The target is Protein C10 from Anaeramoeba flamelloides, possibly a single domain of it: MTQIPELSEEKALEAIKEVIAQFDLTENEEKMKVAKEEAGSDLQKMLQIVMPVAIEIQKPIAKKYGFTEDQLGLTQFTMAIKKWEATNEEIKKYGNQLKAKYMPKMN

The starting nanobody, numbered sequentially along its chain, is: QVQLVESGGGLVQAGDSLRLSCAASGRTSSAYTAGWFRQALGKEREFVAVINALYDFTYYTDSVKGRFTISRDNAKNTVYLQMNSLKPEDTAVYYCARSDKAYIPNTSNPDEYDYWGQGTQVTVSS

Backbone model:
């Protein structure tokens, strides 16, 4: 029996909005900009340089919503939100905005 | 807890295509990292390709970039490796691997993967 925390649809929407708001803070925008400049368009460097910064920005929000403040908790937090994307277009839209914060452009 | 079974290997001619499949069974999650590795006779196992199912990215070793494509079908719990324009140098036993972790910063390191298939032989004749 798993004990993974869950989020209601309402809480998932609130949570992803708060995550995006954290990325929009000036200090976090600058951290992400510096990391992306260092990584360039290299996906392996994105995983090693950009993703750790993005993870640290999200951890406090995951903790607020009842998930452990570590990589496992953030993974479960992300899954708890993403499960609503199939049936909630607003959550899906915010999910795409979040992905755009750290994913390199495909080409 | 997770079992991986490769299929689709065989003997082909240079320039041919093959599609390898890696079916996962057991307790699976939609948040995983899956990869393909290969081992030629007398050589160390080397990284070929990786796909991350949570963040939807892929990465390839340079020698296969543009020729090989990793993909997934979550409904079938299966990961694929489409191999086009095969060369004799691609001859190897191909292994699929999966990690319990949804995020791995060093995807080329086989020690990051918890589950391995038994391998499928690909032989490319000139």

All structures and binding effects here are model predictions, not experimental findings.

## Variant 1

Problem: What happens when the nanobody takes Ala31 to Ser, Phe57 to Ile and Tyr59 to Thr?

Solution: The variant ranks about the same, so the starting sequence remains the working design. In CDR2, Ile57 keeps the phenylalanine's contacts with target Leu47 and Met103 and adds Met46, Met51 and Tyr102, suggesting that this greasy patch needs no aromatic ring. Thr59 trades target Gln44 for Leu47, while Ser31 in CDR1 loosens its hold on target Met79.

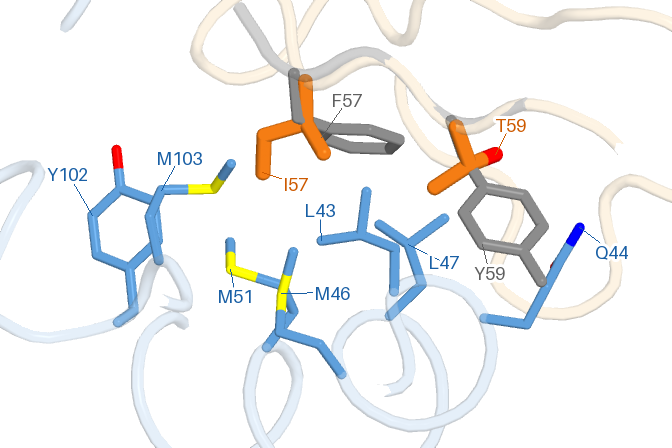
Phe57 to Ile and Tyr59 to Thr near target Leu43, Leu47 and Met103, with the old binder overlaid on the new pose (old side chains gray, new orange, target blue). In every panel, a dashed line is a polar contact in that particular model; the discussion ignores those that don't recur across predictions.

## Variant 2

Problem: How do Arg27 to Thr, Ser30 to Tyr and Pro105 to Asn fare?

Solution: They rank worse, and no reliable pose emerges. The original residues, two in CDR1 and one in CDR3, only graze the target, so their contacts do not explain the loss.

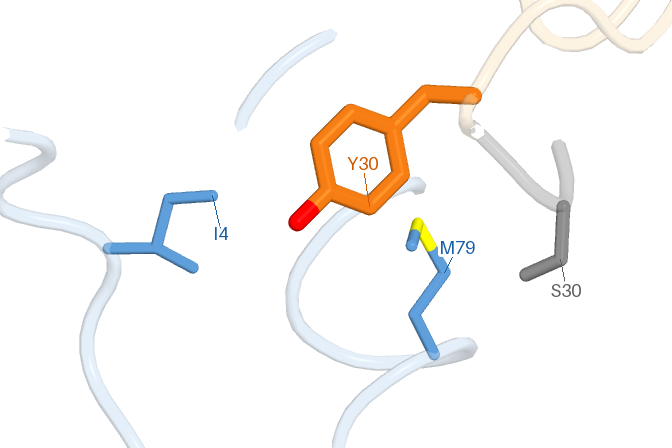
Ser30 to Tyr near target Ile4 and Met79, overlaid on the earlier pose.

## Variant 3

Problem: What about Phe57 to Leu, Tyr59 to Arg and Asn106 to Glu?

Solution: The modelled interaction gets weaker, and the binder's placement becomes uncertain. Tyr59 rests against target Leu43 and Gln44 in the working design; a charge may sit poorly beside that leucine, though any of the mutations could be responsible.

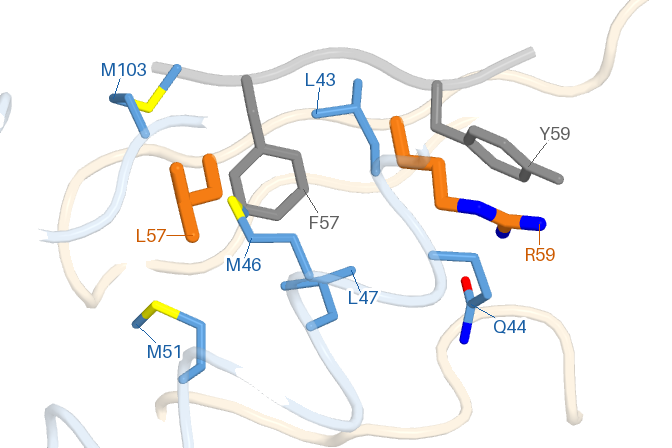
Phe57 to Leu and Tyr59 to Arg near target Leu43, Gln44 and Leu47.

## Variant 4

Problem: What follows from Ser29 to Phe, Asp56 to Val and Pro105 to Leu?

Solution: The modelled interface deteriorates sharply, leaving no trustworthy pose. All three new side chains are hydrophobic and replace residues at the fringe of the site, where they may find little to bury against.

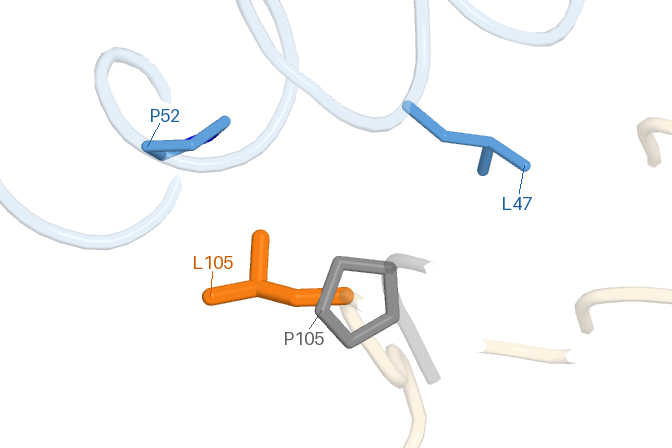
Pro105 to Leu near target Leu47 and Pro52.

## Variant 5

Problem: How does CDR3 respond to Ala102 to Pro, Pro105 to Ser and Ser108 to Asn?

Solution: The modelled interface improves, and this becomes the working design. Where alanine only brushed target Thr75, Pro102 nestles against both Thr75 and Gln71. Ser105 turns a glancing contact into a backbone hydrogen bond with target Gln44 and packing against Gln48. Position 108 stays clear of the target, and binder Leu54 shifts from target Thr78 to Leu74. Moving the proline may reshape the loop for a closer fit.

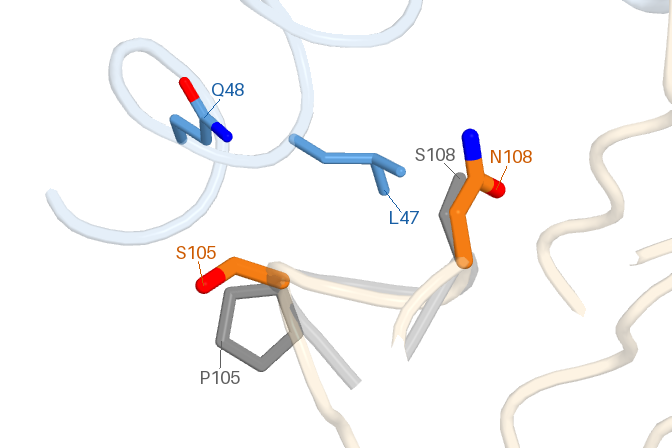
Pro105 to Ser and Ser108 to Asn, with target Leu47 and Gln48.

## Variant 6

Problem: What do Arg27 to Leu, Leu54 to Met and Phe57 to Asp do?

Solution: This variant ranks worse. Asp57 gives up the phenylalanine's packing against target Met46, Leu47 and Met103, and a carboxylate plausibly suits that nonpolar surface badly. Met54 keeps most of the leucine's contacts, exchanging target Met51 for Gln71. Leu27 makes no lasting contact.

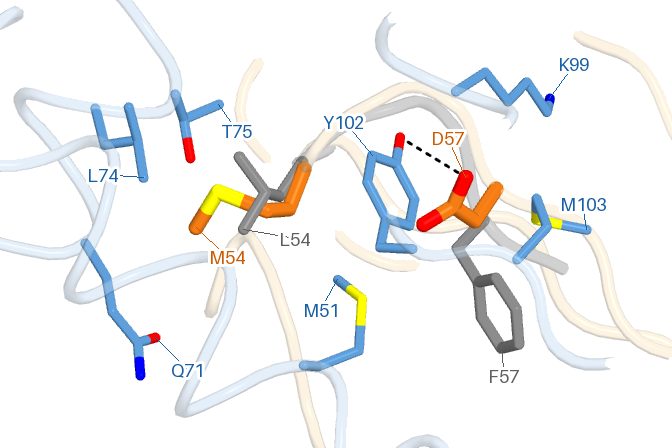
Leu54 to Met and Phe57 to Asp near target Met51, Leu74 and Met103.

## Variant 7

Problem: Where do Ser30 to Arg, Tyr55 to Phe and Pro110 to Glu lead?

Solution: The modelled interaction is essentially unchanged, and the working design stays. Without its hydroxyl, CDR2 residue 55 loses a hydrogen bond to target Gln58 and contact with Thr78, but packs against Ile55 and Gln58 alongside Met51 and Tyr102. The bond therefore looks dispensable. Arg30 leans on target Met79, and position 110 remains outside the interface.

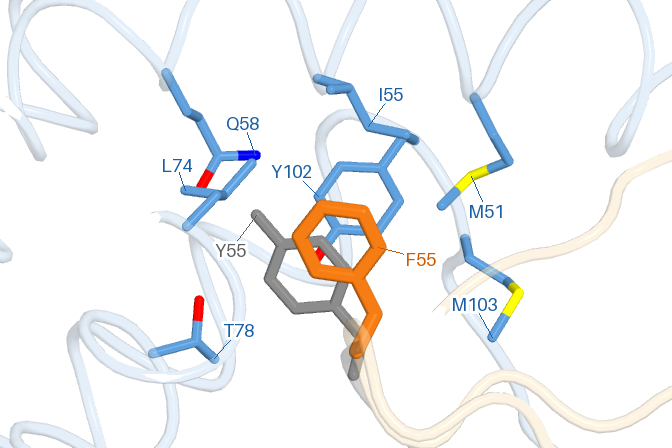
Tyr55 to Phe among target Met51, Ile55, Gln58 and Tyr102.

## Variant 8

Problem: What is the effect of Leu54 to His, Asp56 to Lys and Ser105 to Thr?

Solution: The ranking is far worse, with no dependable pose. In the working design, Asp56 forms a salt bridge with target Lys82, so a lysine here would likely turn attraction into repulsion. Histidine also brings polarity to Leu54's seat against target Met51, Ile55, Leu74 and Thr75.

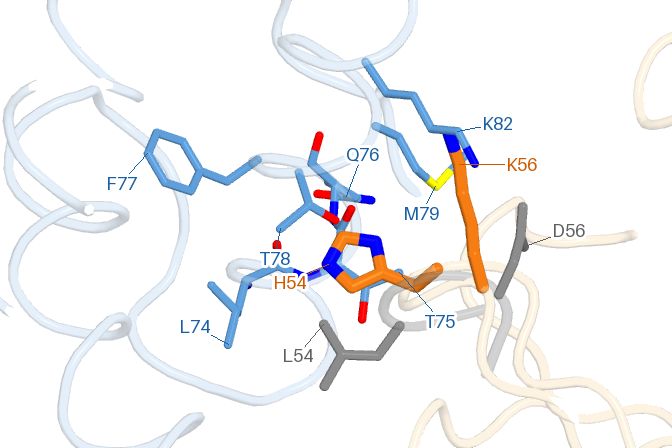
Leu54 to His and Asp56 to Lys near target Leu74 and Lys82, overlaid on the earlier pose.

## Variant 9

Problem: How does CDR2 take Ala53 to Leu, Phe57 to Leu and Tyr59 to Asn?

Solution: The modelled interaction gets much weaker, and the pose is unresolved. Asparagine offers less surface than tyrosine for covering target Leu43, and Leu53 may crowd a spot where alanine just reaches target Thr75. Leu57 also appears in variant 3, but is never tested alone.

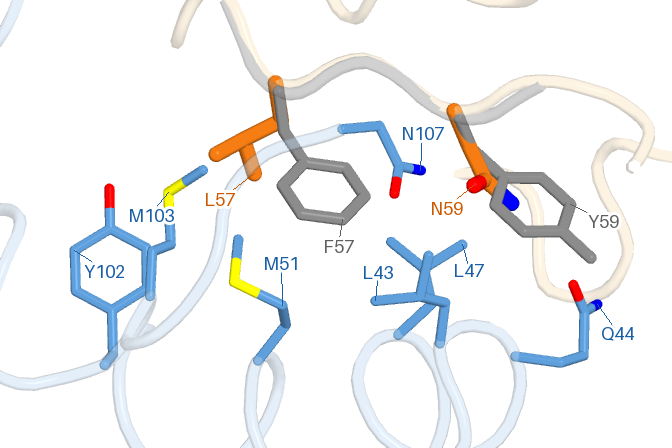
Phe57 to Leu and Tyr59 to Asn near target Leu43 and Leu47, overlaid on the earlier pose.

## Variant 10

Problem: What comes of Asn52 to Met, Tyr55 to Phe and Thr107 to Pro?

Solution: The variant ranks better and takes over as the working design. In CDR3, Pro107 lies against target Leu47, which threonine only skimmed, a natural match for a nonpolar ring. Phe55 again gives up the hydrogen bond and sits against target Met51, Ile55 and Tyr102. Met52 loses the asparagine's faint touch on target Leu47. Since Phe55 also featured in a neutral variant, the gain may lie with the other mutations.

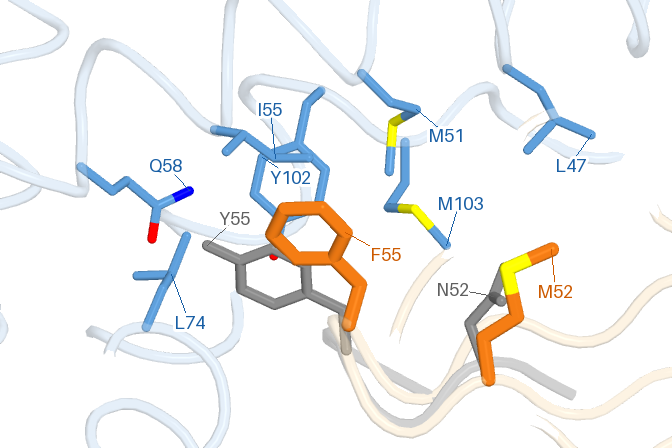
Tyr55 to Phe and Asn52 to Met, with target Leu47, Met51, Ile55 and Tyr102.

## Variant 11

Problem: What happens with Phe57 to Gln, Tyr103 to Ser and Pro107 to Arg?

Solution: The modelled interface deteriorates severely, and no pose is convincing. All three original residues cover target Leu47, and Tyr103 in CDR3 also hydrogen-bonds to its backbone while packing against target Met51 and Ile55. Polar replacements probably leave this hydrophobic stretch of helix poorly covered.

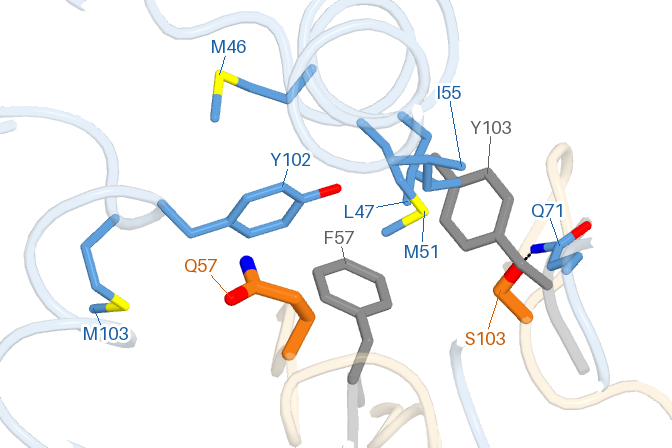
Phe57 to Gln and Tyr103 to Ser near target Leu47, Met51 and Ile55.

## Variant 12

Problem: How do Ala31 to Gln, Asp56 to Ile and Tyr103 to Met compare?

Solution: The modelled interaction gets weaker. Met103 in the binder retains only target Met51, losing the tyrosine's hydrogen bond and its packing on Leu47 and Ile55. Ile56 exchanges the salt bridge for contact with target Met79. Gln31 adds target Leu72 to Thr75, apparently too little to compensate.

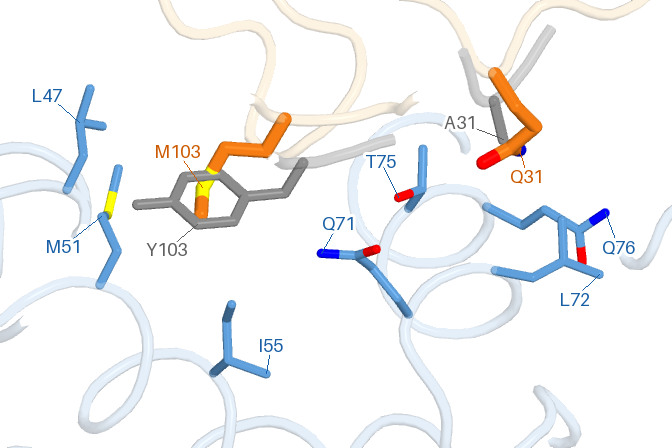
Tyr103 to Met and Ala31 to Gln near target Met51, Leu72 and Thr75.

## Variant 13

Problem: What do Leu54 to Asn, Asp56 to Glu and Phe57 to Tyr bring?

Solution: They rank far worse, and the binder cannot be placed with confidence. Glu56 keeps its charge and Tyr57 its ring, so suspicion falls most readily on Asn54, a polar amide where leucine meets target Ile55, Leu74 and Thr75. The other two may still contribute.

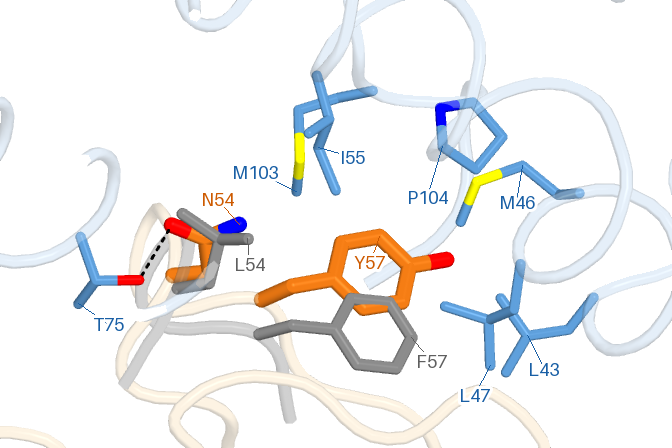
Phe57 to Tyr and Leu54 to Asn near target Leu47, Ile55 and Thr75.

## Variant 14

Problem: What results from Arg27 to Tyr, Ser30 to Arg and Phe57 to Val?

Solution: The modelled interaction gets stronger, making this the working design. Neither Tyr27 nor Arg30 holds a contact, and Val57 merely grazes target Leu47, where phenylalanine covered Leu43, Met46, Leu47 and Met103. The gains appear elsewhere: binder Phe55 packs against target Gln58, Tyr59 reaches target Leu47, and Tyr103 adds a backbone hydrogen bond with target Gln71. A smaller residue 57 may let its neighbours settle closer, although it is not tested separately.

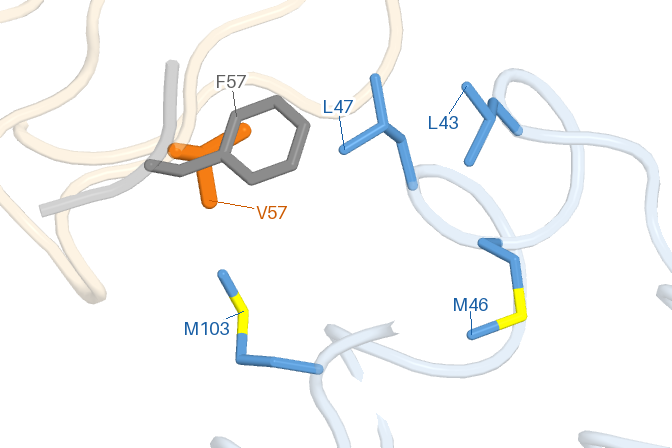
Phe57 to Val near target Leu43, Met46, Leu47 and Met103.

## Variant 15

Problem: What is the outcome of Leu54 to Glu, Asp56 to Glu and Asn108 to Glu?

Solution: The ranking falls steeply, without a credible pose. Glu54 would press a charge against target Ile55 and Leu74, probably a costly burial, and the longer Glu56 may misalign the salt bridge. Asn108 has only a passing contact with target Gln44 to lose.

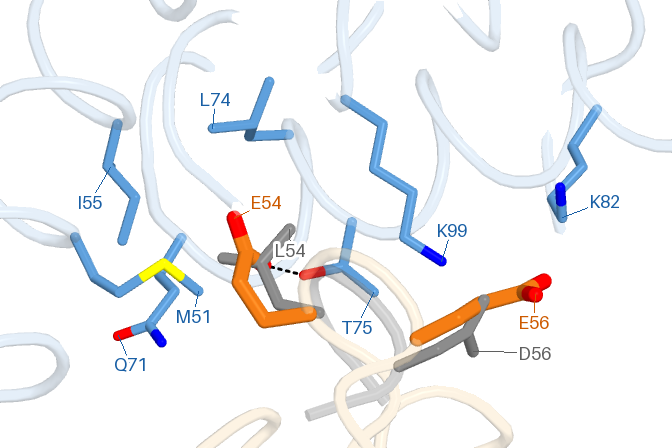
Leu54 to Glu and Asp56 to Glu near target Ile55, Leu74 and Lys82.

## Variant 16

Problem: How does the design fare with Phe55 to Tyr, Tyr103 to Phe and Asn108 to Ser?

Solution: The modelled interface deteriorates. Phe103 preserves the packing and the bond with target Gln71 but loses the hydrogen bond to the target Leu47 backbone, suggesting that this hydroxyl matters. Tyr55 regains its bond to target Gln58 while shifting from Ile55 to Met51 and Met103. Position 108 still only brushes target Gln44.

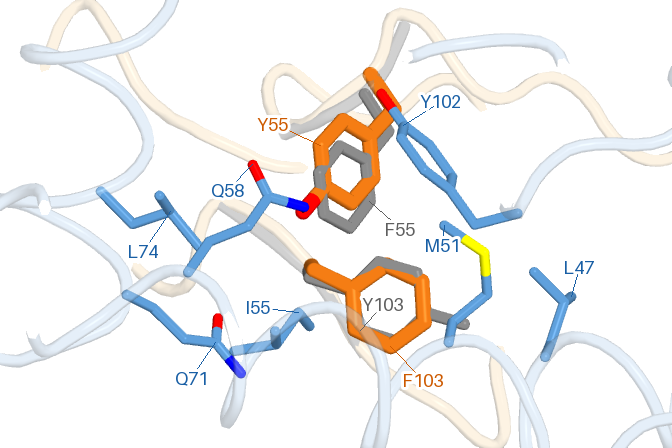
Phe55 to Tyr and Tyr103 to Phe near target Leu47, Ile55 and Gln58.

## What this target wants

The best design is variant 14, which also carries the mutations of variants 5 and 10. It ranks far better than the start, with a moderately confident predicted interface: QVQLVESGGGLVQAGDSLRLSCAASGYTSRAYTAGWFRQALGKEREFVAVIMALFDVTYYTDSVKGRFTISRDNAKNTVYLQMNSLKPEDTAVYYCARSDKPYISNPNNPDEYDYWGQGTQVTVSS

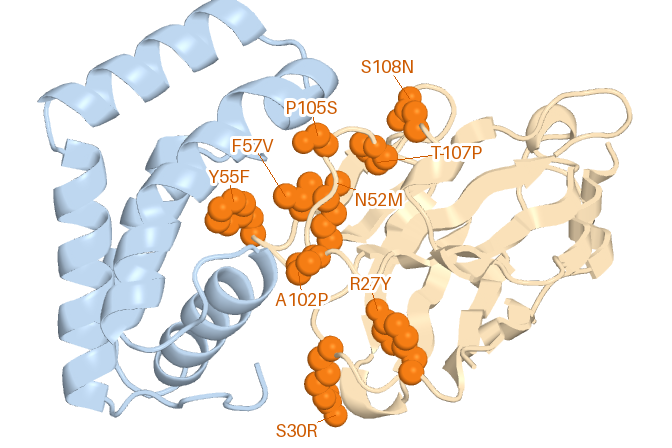
The final complex, with the target pale blue, the binder pale orange and mutated side chains as orange spheres.

The predictions favor nonpolar coverage of the target's helices, anchored by a few polar bonds. In CDR2, that means Leu54 against target Ile55, Leu74 and Thr75, an aromatic residue 55 against target Ile55 and Tyr102, and Tyr59 over target Leu43 and Leu47. Asp56 supplies the salt bridge to target Lys82, while a compact hydrophobic residue suffices at 57.

In CDR3, they favor Tyr103, with its ring on target Leu47, Met51 and Ile55 and its hydroxyl available to the Leu47 backbone. Prolines at 102 and 107 add packing, and binder Asn106 hydrogen-bonds to target Gln48. CDR1 contributes little beyond Ala31 against target Thr75.

The predictions disfavor polar or charged residues at 54 and 57, and every variant replacing Asp56 or Tyr103 ranks worse. Because the mutations come in groups, these preferences remain inferences.